Scientist: The target is a DinB family protein from Bacteroidota, and the binder is a nanobody, numbered sequentially along its chain.

Target: MKNYLDALETQRTLLLEKTEHLNTPQYNVIPPGYNNNIIWNMGHTLVVSESYLYRNTPFARPAHPFDTAVFKRGTRPDQALNDFGISLVRKSLHDTVPVFQKMLEESGHEINRLITEEDLRFVLFHESIHYRTISALMQYSQ

Starting nanobody: QVQLQESGGGLVQAGGSLRLSCAASGNTSSIYAMGWYRQAPGKEREFVAAISKTGFTDYADSVKGRFTISRDNAKNTVYLQMNSLKPEDTAVYYCASTSSSYWGQGTQVTVSS

Where does it sit?

Colleague: Against a target helix bearing F84, S87, L88 and K91, and the loops around P65 and N82. The structures and outcomes here are a model's predictions, and none is a measurement.

Scientist: Is the G35D+S97D design a poorer binder than the starting nanobody?

Colleague: Yes, it is predicted to be poorer. G35 in CDR1 grazes target F84, while S97 in CDR3 makes a backbone hydrogen bond to target N82. The variant has no reliable pose. Charge near an aromatic ring may be costly, but the swaps can't be separated.

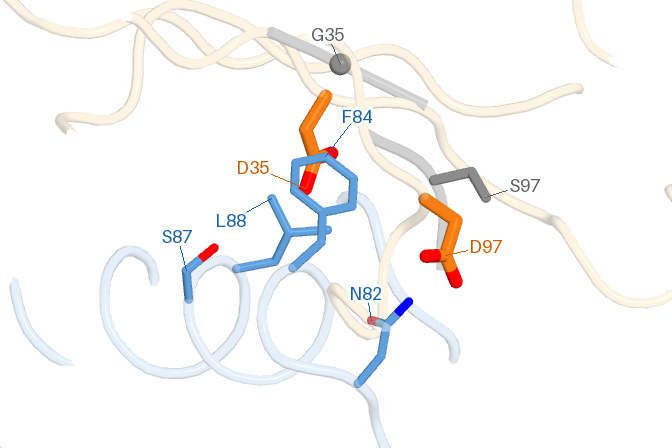
G35D+S97D overlaid on the earlier pose near target N82 and F84, with old side chains gray, new ones orange and target residues blue. Throughout, dashed lines are the polar contacts of just the one model drawn; the text goes by what most predictions agree on, which may be fewer bonds.

Scientist: Does K53→R weaken the interaction?

Colleague: Yes, in the model it does, and the pose becomes uncertain. K53 in CDR2 has no consistent target contact, so the contacts don't explain this.

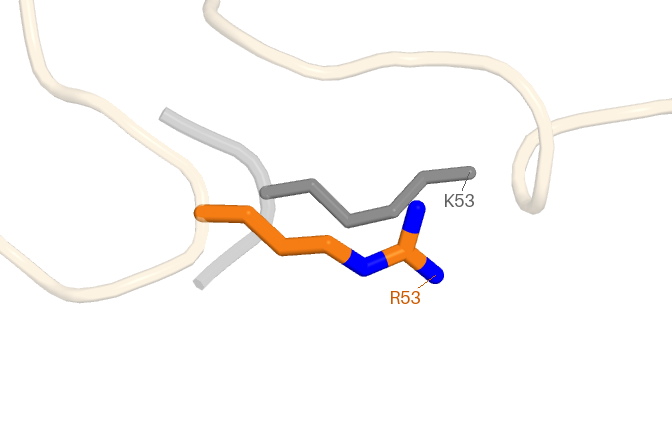
K53→R, with no target residue close enough to draw.

Scientist: Is the A96→S version a better binder?

Colleague: No, it is predicted to be poorer, with no dependable pose. A96 in CDR3 rests against target F84, where a polar hydroxyl probably suits less well than a methyl.

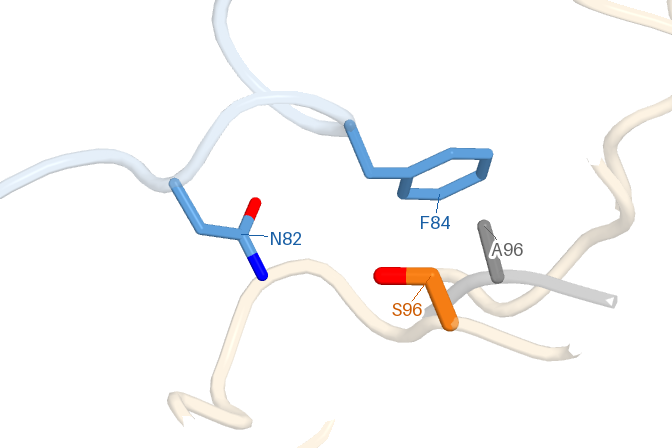
A96→S beside target N82 and F84.

Scientist: Is the S99→L design a poorer binder?

Colleague: Yes, the prediction is poorer. S99 in CDR3 only brushes target N82, and leucine leaves the placement uncertain, for no evident reason.

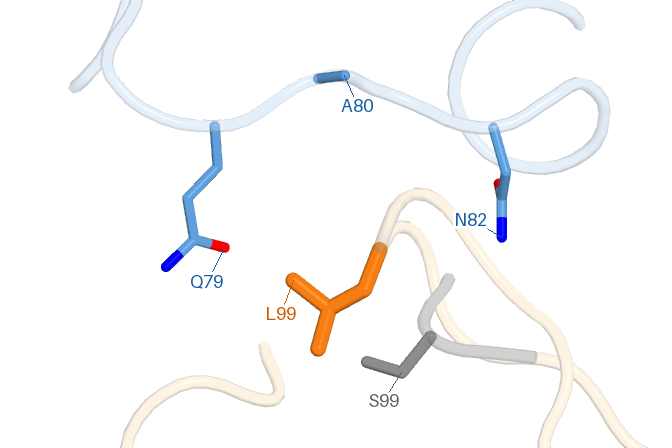
S99→L near target Q79, A80 and N82.

Scientist: Does A96→L + S100→R weaken the interaction?

Colleague: Yes, computed binding weakens and no clear pose emerges. Both swaps add bulk to CDR3, one against target F84, the other where the backbone bonds to target N82. Either could be responsible.

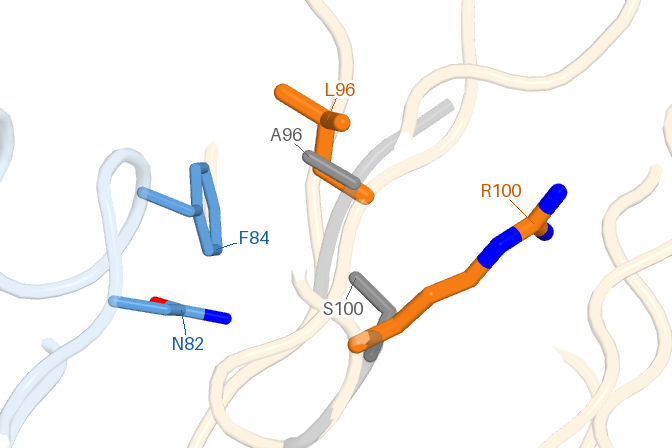
A96→L + S100→R beside target N82 and F84.

Scientist: Is S100→R alone a better binder?

Colleague: No, it is also predicted to be poorer, without a settled pose. A long, charged side chain may disturb that backbone bond to target N82. This swap suffices for a loss, so leucine at 96 remains unjudged.

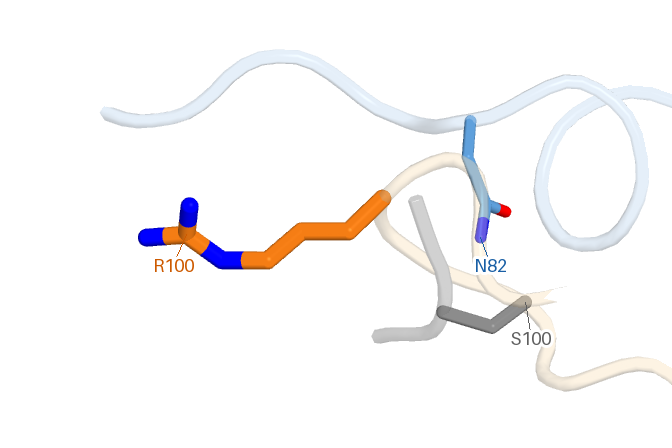
S100→R overlaid on the earlier pose near target N82.

Scientist: Is the F56→G + T98→V design a poorer binder?

Colleague: Yes, poorer by prediction, and its placement is unclear. F56 in CDR2 lies across target A63, H64 and P65, while T98 in CDR3 touches target F84 and bonds to N82 through the backbone. Losing either the ring or the hydroxyl might matter.

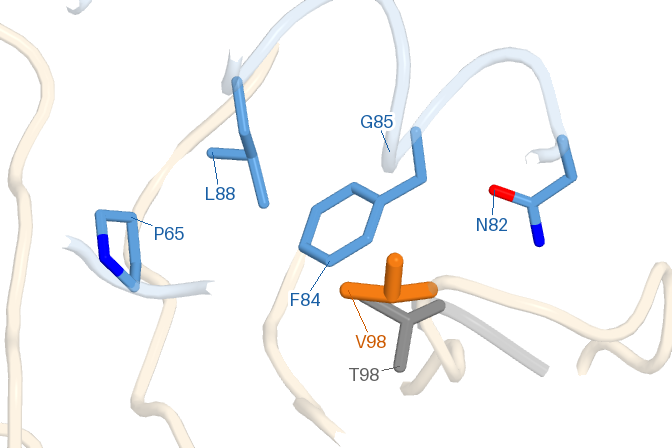
The T98→V swap near target N82, F84 and L88.

Scientist: Does F56→G + T57→A weaken the interaction?

Colleague: No, the modelled interaction tightens greatly, making this the current lead. G56 now only skims target A63 to P65, and A57, previously without steady contact, grazes A63. Binder Y32 and A33 lose their packing on target P65, but D58 gains it, and A50 meets target L88. Binder E44 also leaves the like-charged target E20. A trimmer CDR2 may let the nanobody reseat, though neither swap is isolated.

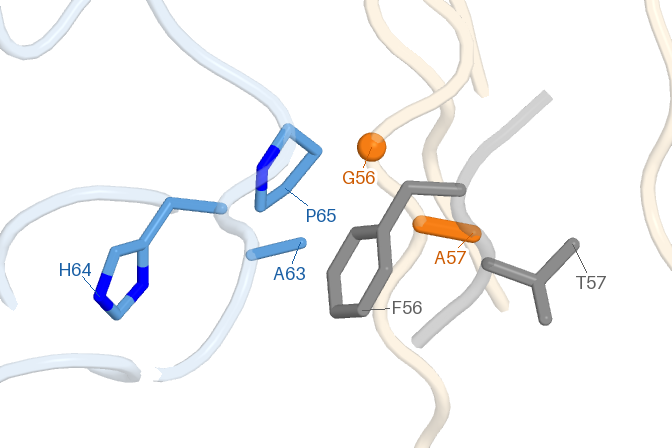
F56→G + T57→A beside target A63, H64 and P65.

Scientist: Is G35→R a better binder than the current lead?

Colleague: No, it is predicted to be far poorer, with no trustworthy pose. Glycine just reaches target F84, and arginine probably crowds that spot. Like aspartate earlier, it puts charge against a nonpolar surface.

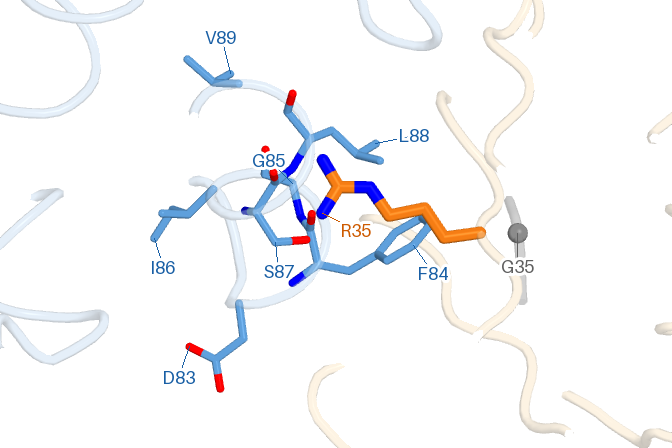
G35→R overlaid on the earlier pose near target F84, S87 and L88.

Scientist: Is the A33→I + S97→V design a poorer binder?

Colleague: Yes, far poorer in the model, and the pose is unresolved. A33 in CDR1 lightly touches target P65, F84 and L88, and S97 supplies a backbone bond to target N82. Branched side chains may not fit at one or both positions.

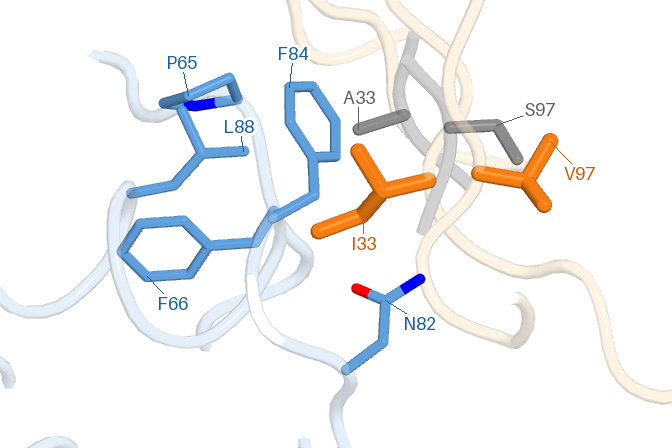
A33→I + S97→V near target P65, N82, F84 and L88.

Scientist: Does Y32→R weaken the interaction?

Colleague: No, it is predicted to tighten, and this becomes the current lead. The CDR1 tyrosine lies against target F66 and D67. Arginine instead forms a salt bridge with target D78, and both touches and hydrogen-bonds to Q79. Its reach and positive charge seem to suit this acidic, polar loop.

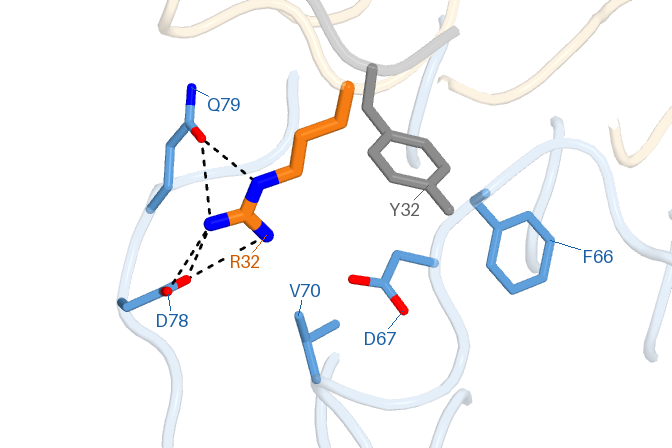
Y32→R among target F66, D67, D78 and Q79.

Scientist: Is the A96→V version a better binder?

Colleague: Yes, it is predicted to be better, so the current lead takes it on. Both residues contact target F84, but valine presumably offers the ring more nonpolar surface, which fits serine's earlier loss.

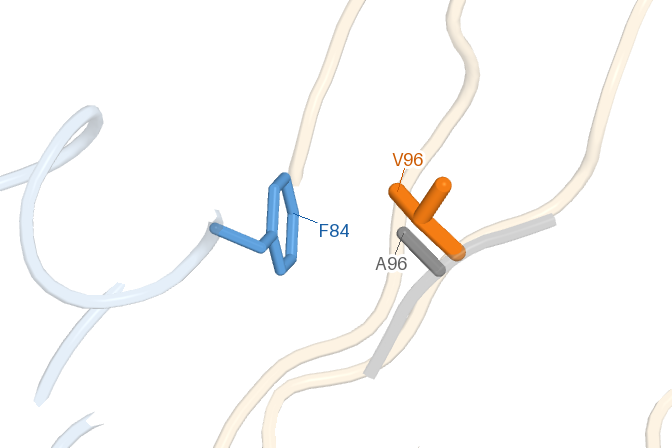
A96→V against target F84.

Scientist: Is the S30→R + S99→Y design a poorer binder?

Colleague: No, it is predicted to be equivalent, so the current lead stays. Both serines make only glancing contact. R30 in CDR1 hydrogen-bonds to target Q79, and Y99 lies along target Q79 to L81. However, binder R32 gives up Q79 while gaining a salt bridge to target D67, and binder Y37 loses its bond to target S87. Gains and losses may cancel.

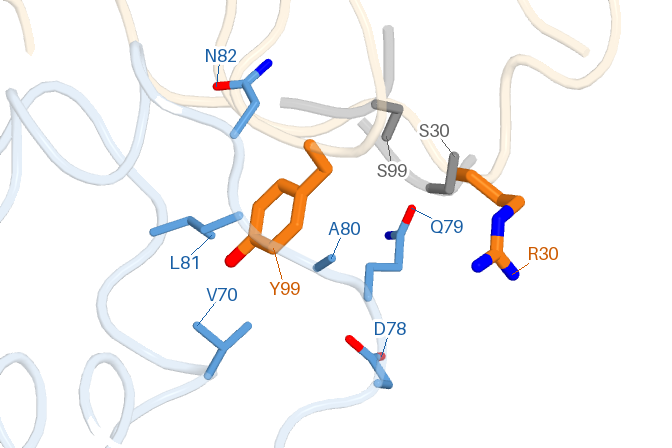
S30→R + S99→Y near target Q79, A80 and L81, with the old binder overlaid on the new pose.

Scientist: Does R32→Y + K53→R weaken the interaction?

Colleague: Yes, predicted binding weakens. Tyrosine trades the links to target D78 and Q79 for contact with F66, while position 53 still has no steady partner. The lost salt bridge is a plausible cause, but K53→R also hurts on its own in the starting nanobody.

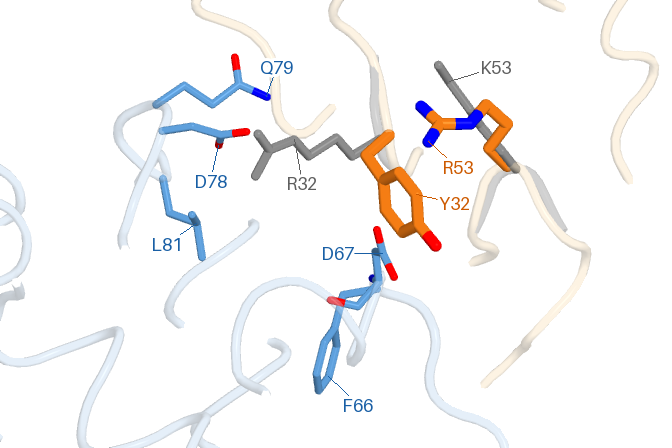
R32→Y + K53→R with target F66, D78 and Q79.

Scientist: Is the A33→S + I51→L version a better binder?

Colleague: No, the prediction is poorer. S33 gains a hydrogen bond to the backbone of target P65, which position 51 in CDR2 only grazes either way. But binder R32, Y37 and Y59 lose hydrogen bonds to target Q79, S87 and K91 respectively. Whether that explains the drop is uncertain.

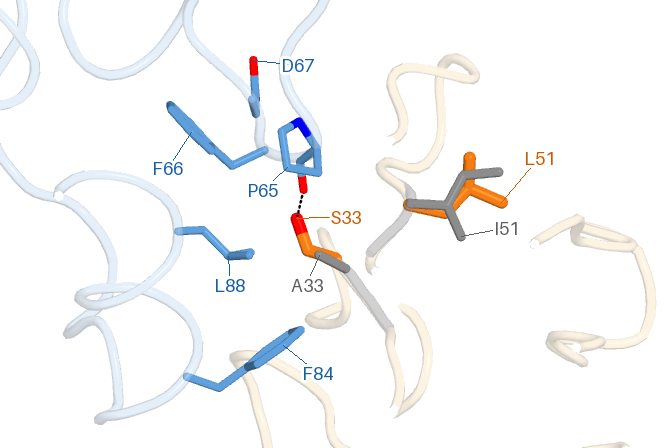
A33→S + I51→L near target P65, F84 and L88.

Scientist: Is the V96→M design a poorer binder?

Colleague: No, it is modelled as equivalent, and valine stays. Methionine also rests on target F84, though binder A50 loses its contact with that ring. The position seems to accept more than one hydrophobic shape.

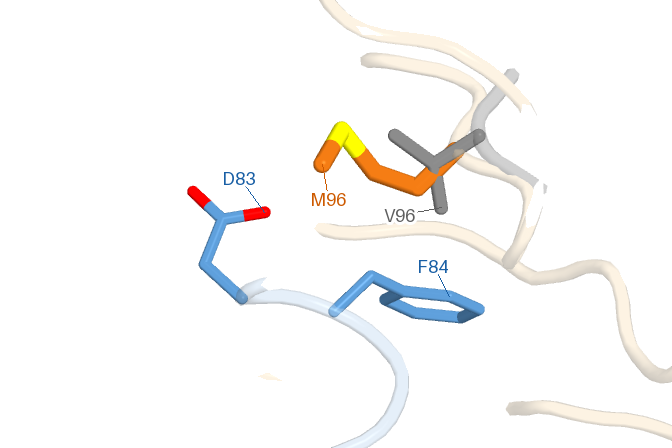
V96→M beside target D83 and F84.

Scientist: Does M34→P weaken the interaction?

Colleague: Yes, predicted binding weakens sharply, leaving no convincing pose. M34 in CDR1 hardly contacts target F84. Proline restricts the backbone and removes its amide hydrogen, so it may distort the nanobody itself.

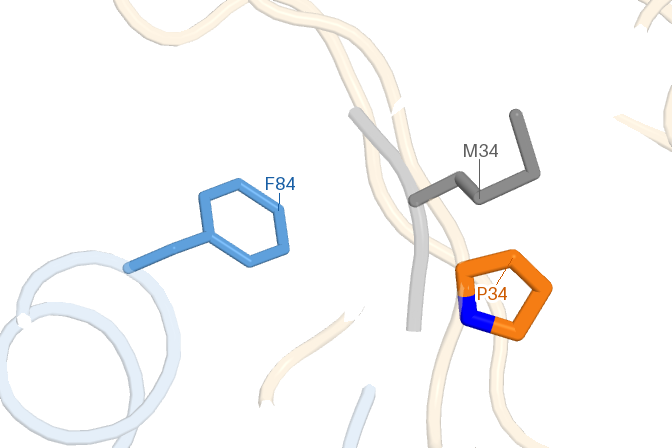
M34→P near target F84.

Scientist: Is the A33→G + V96→A version a better binder?

Colleague: No, they are predicted to be on par, so neither swap is kept. G33 grazes only target P65, and A96 still meets F84. The same three hydrogen bonds vanish as with A33→S + I51→L, so their loss alone needn't be costly. Binder S30 and T98 gain backbone bonds to target Q79 and N82, perhaps offsetting the smaller residue at 96.

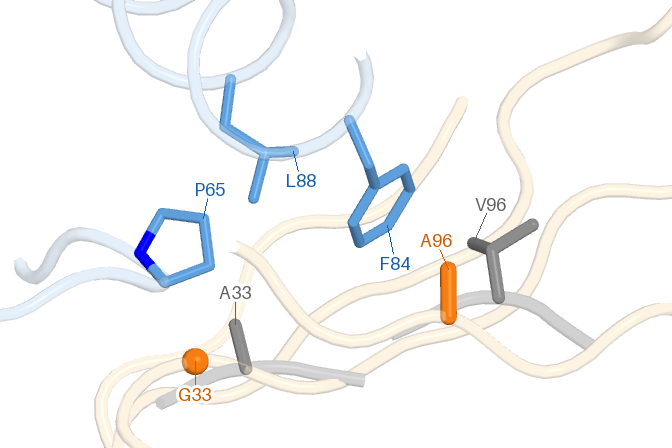
A33→G + V96→A near target P65, F84 and L88.

Scientist: Which design comes out best overall?

Colleague: The one carrying Y32→R, F56→G, T57→A and A96→V. It has a confidently modelled interface and is predicted to bind far better than the start.

Final nanobody: QVQLQESGGGLVQAGGSLRLSCAASGNTSSIRAMGWYRQAPGKEREFVAAISKTGGADYADSVKGRFTISRDNAKNTVYLQMNSLKPEDTAVYYCVSTSSSYWGQGTQVTVSS

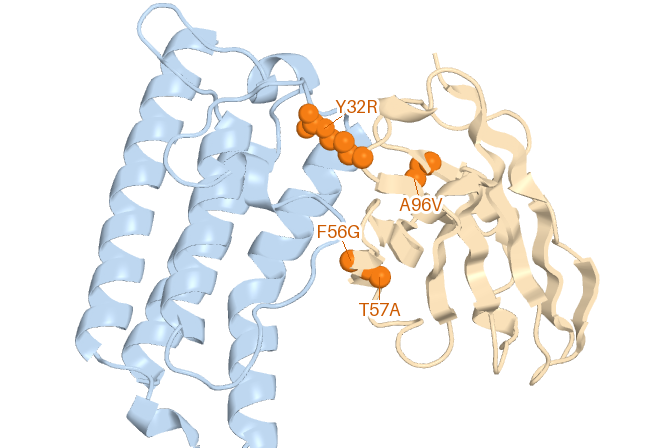
The final complex, with the target pale blue, the binder pale orange and side chains that differ from the start as orange spheres.

Scientist: What does this target want from a binder?

Colleague: The predictions favor nonpolar cover for target F84 and L88, supplied by binder Y37, F47, A50, T98 and valine or methionine at 96. They favor arginine at binder 32 for target D78 and Q79, and small residues at 56 and 57, taken together, beside the target's P65 loop. The best design also keeps backbone bonds from binder S97, T98 and S100 to target N82, and a salt bridge from binder D58 to target K91.

They argue against charged bulk at binder 35, proline at 34, serine at 96, arginine at 53 or 100, and leucine at 99. Changes at 97 and 98, and larger residues at 33, fare poorly too, but appear only in pairs, so that warning is less certain.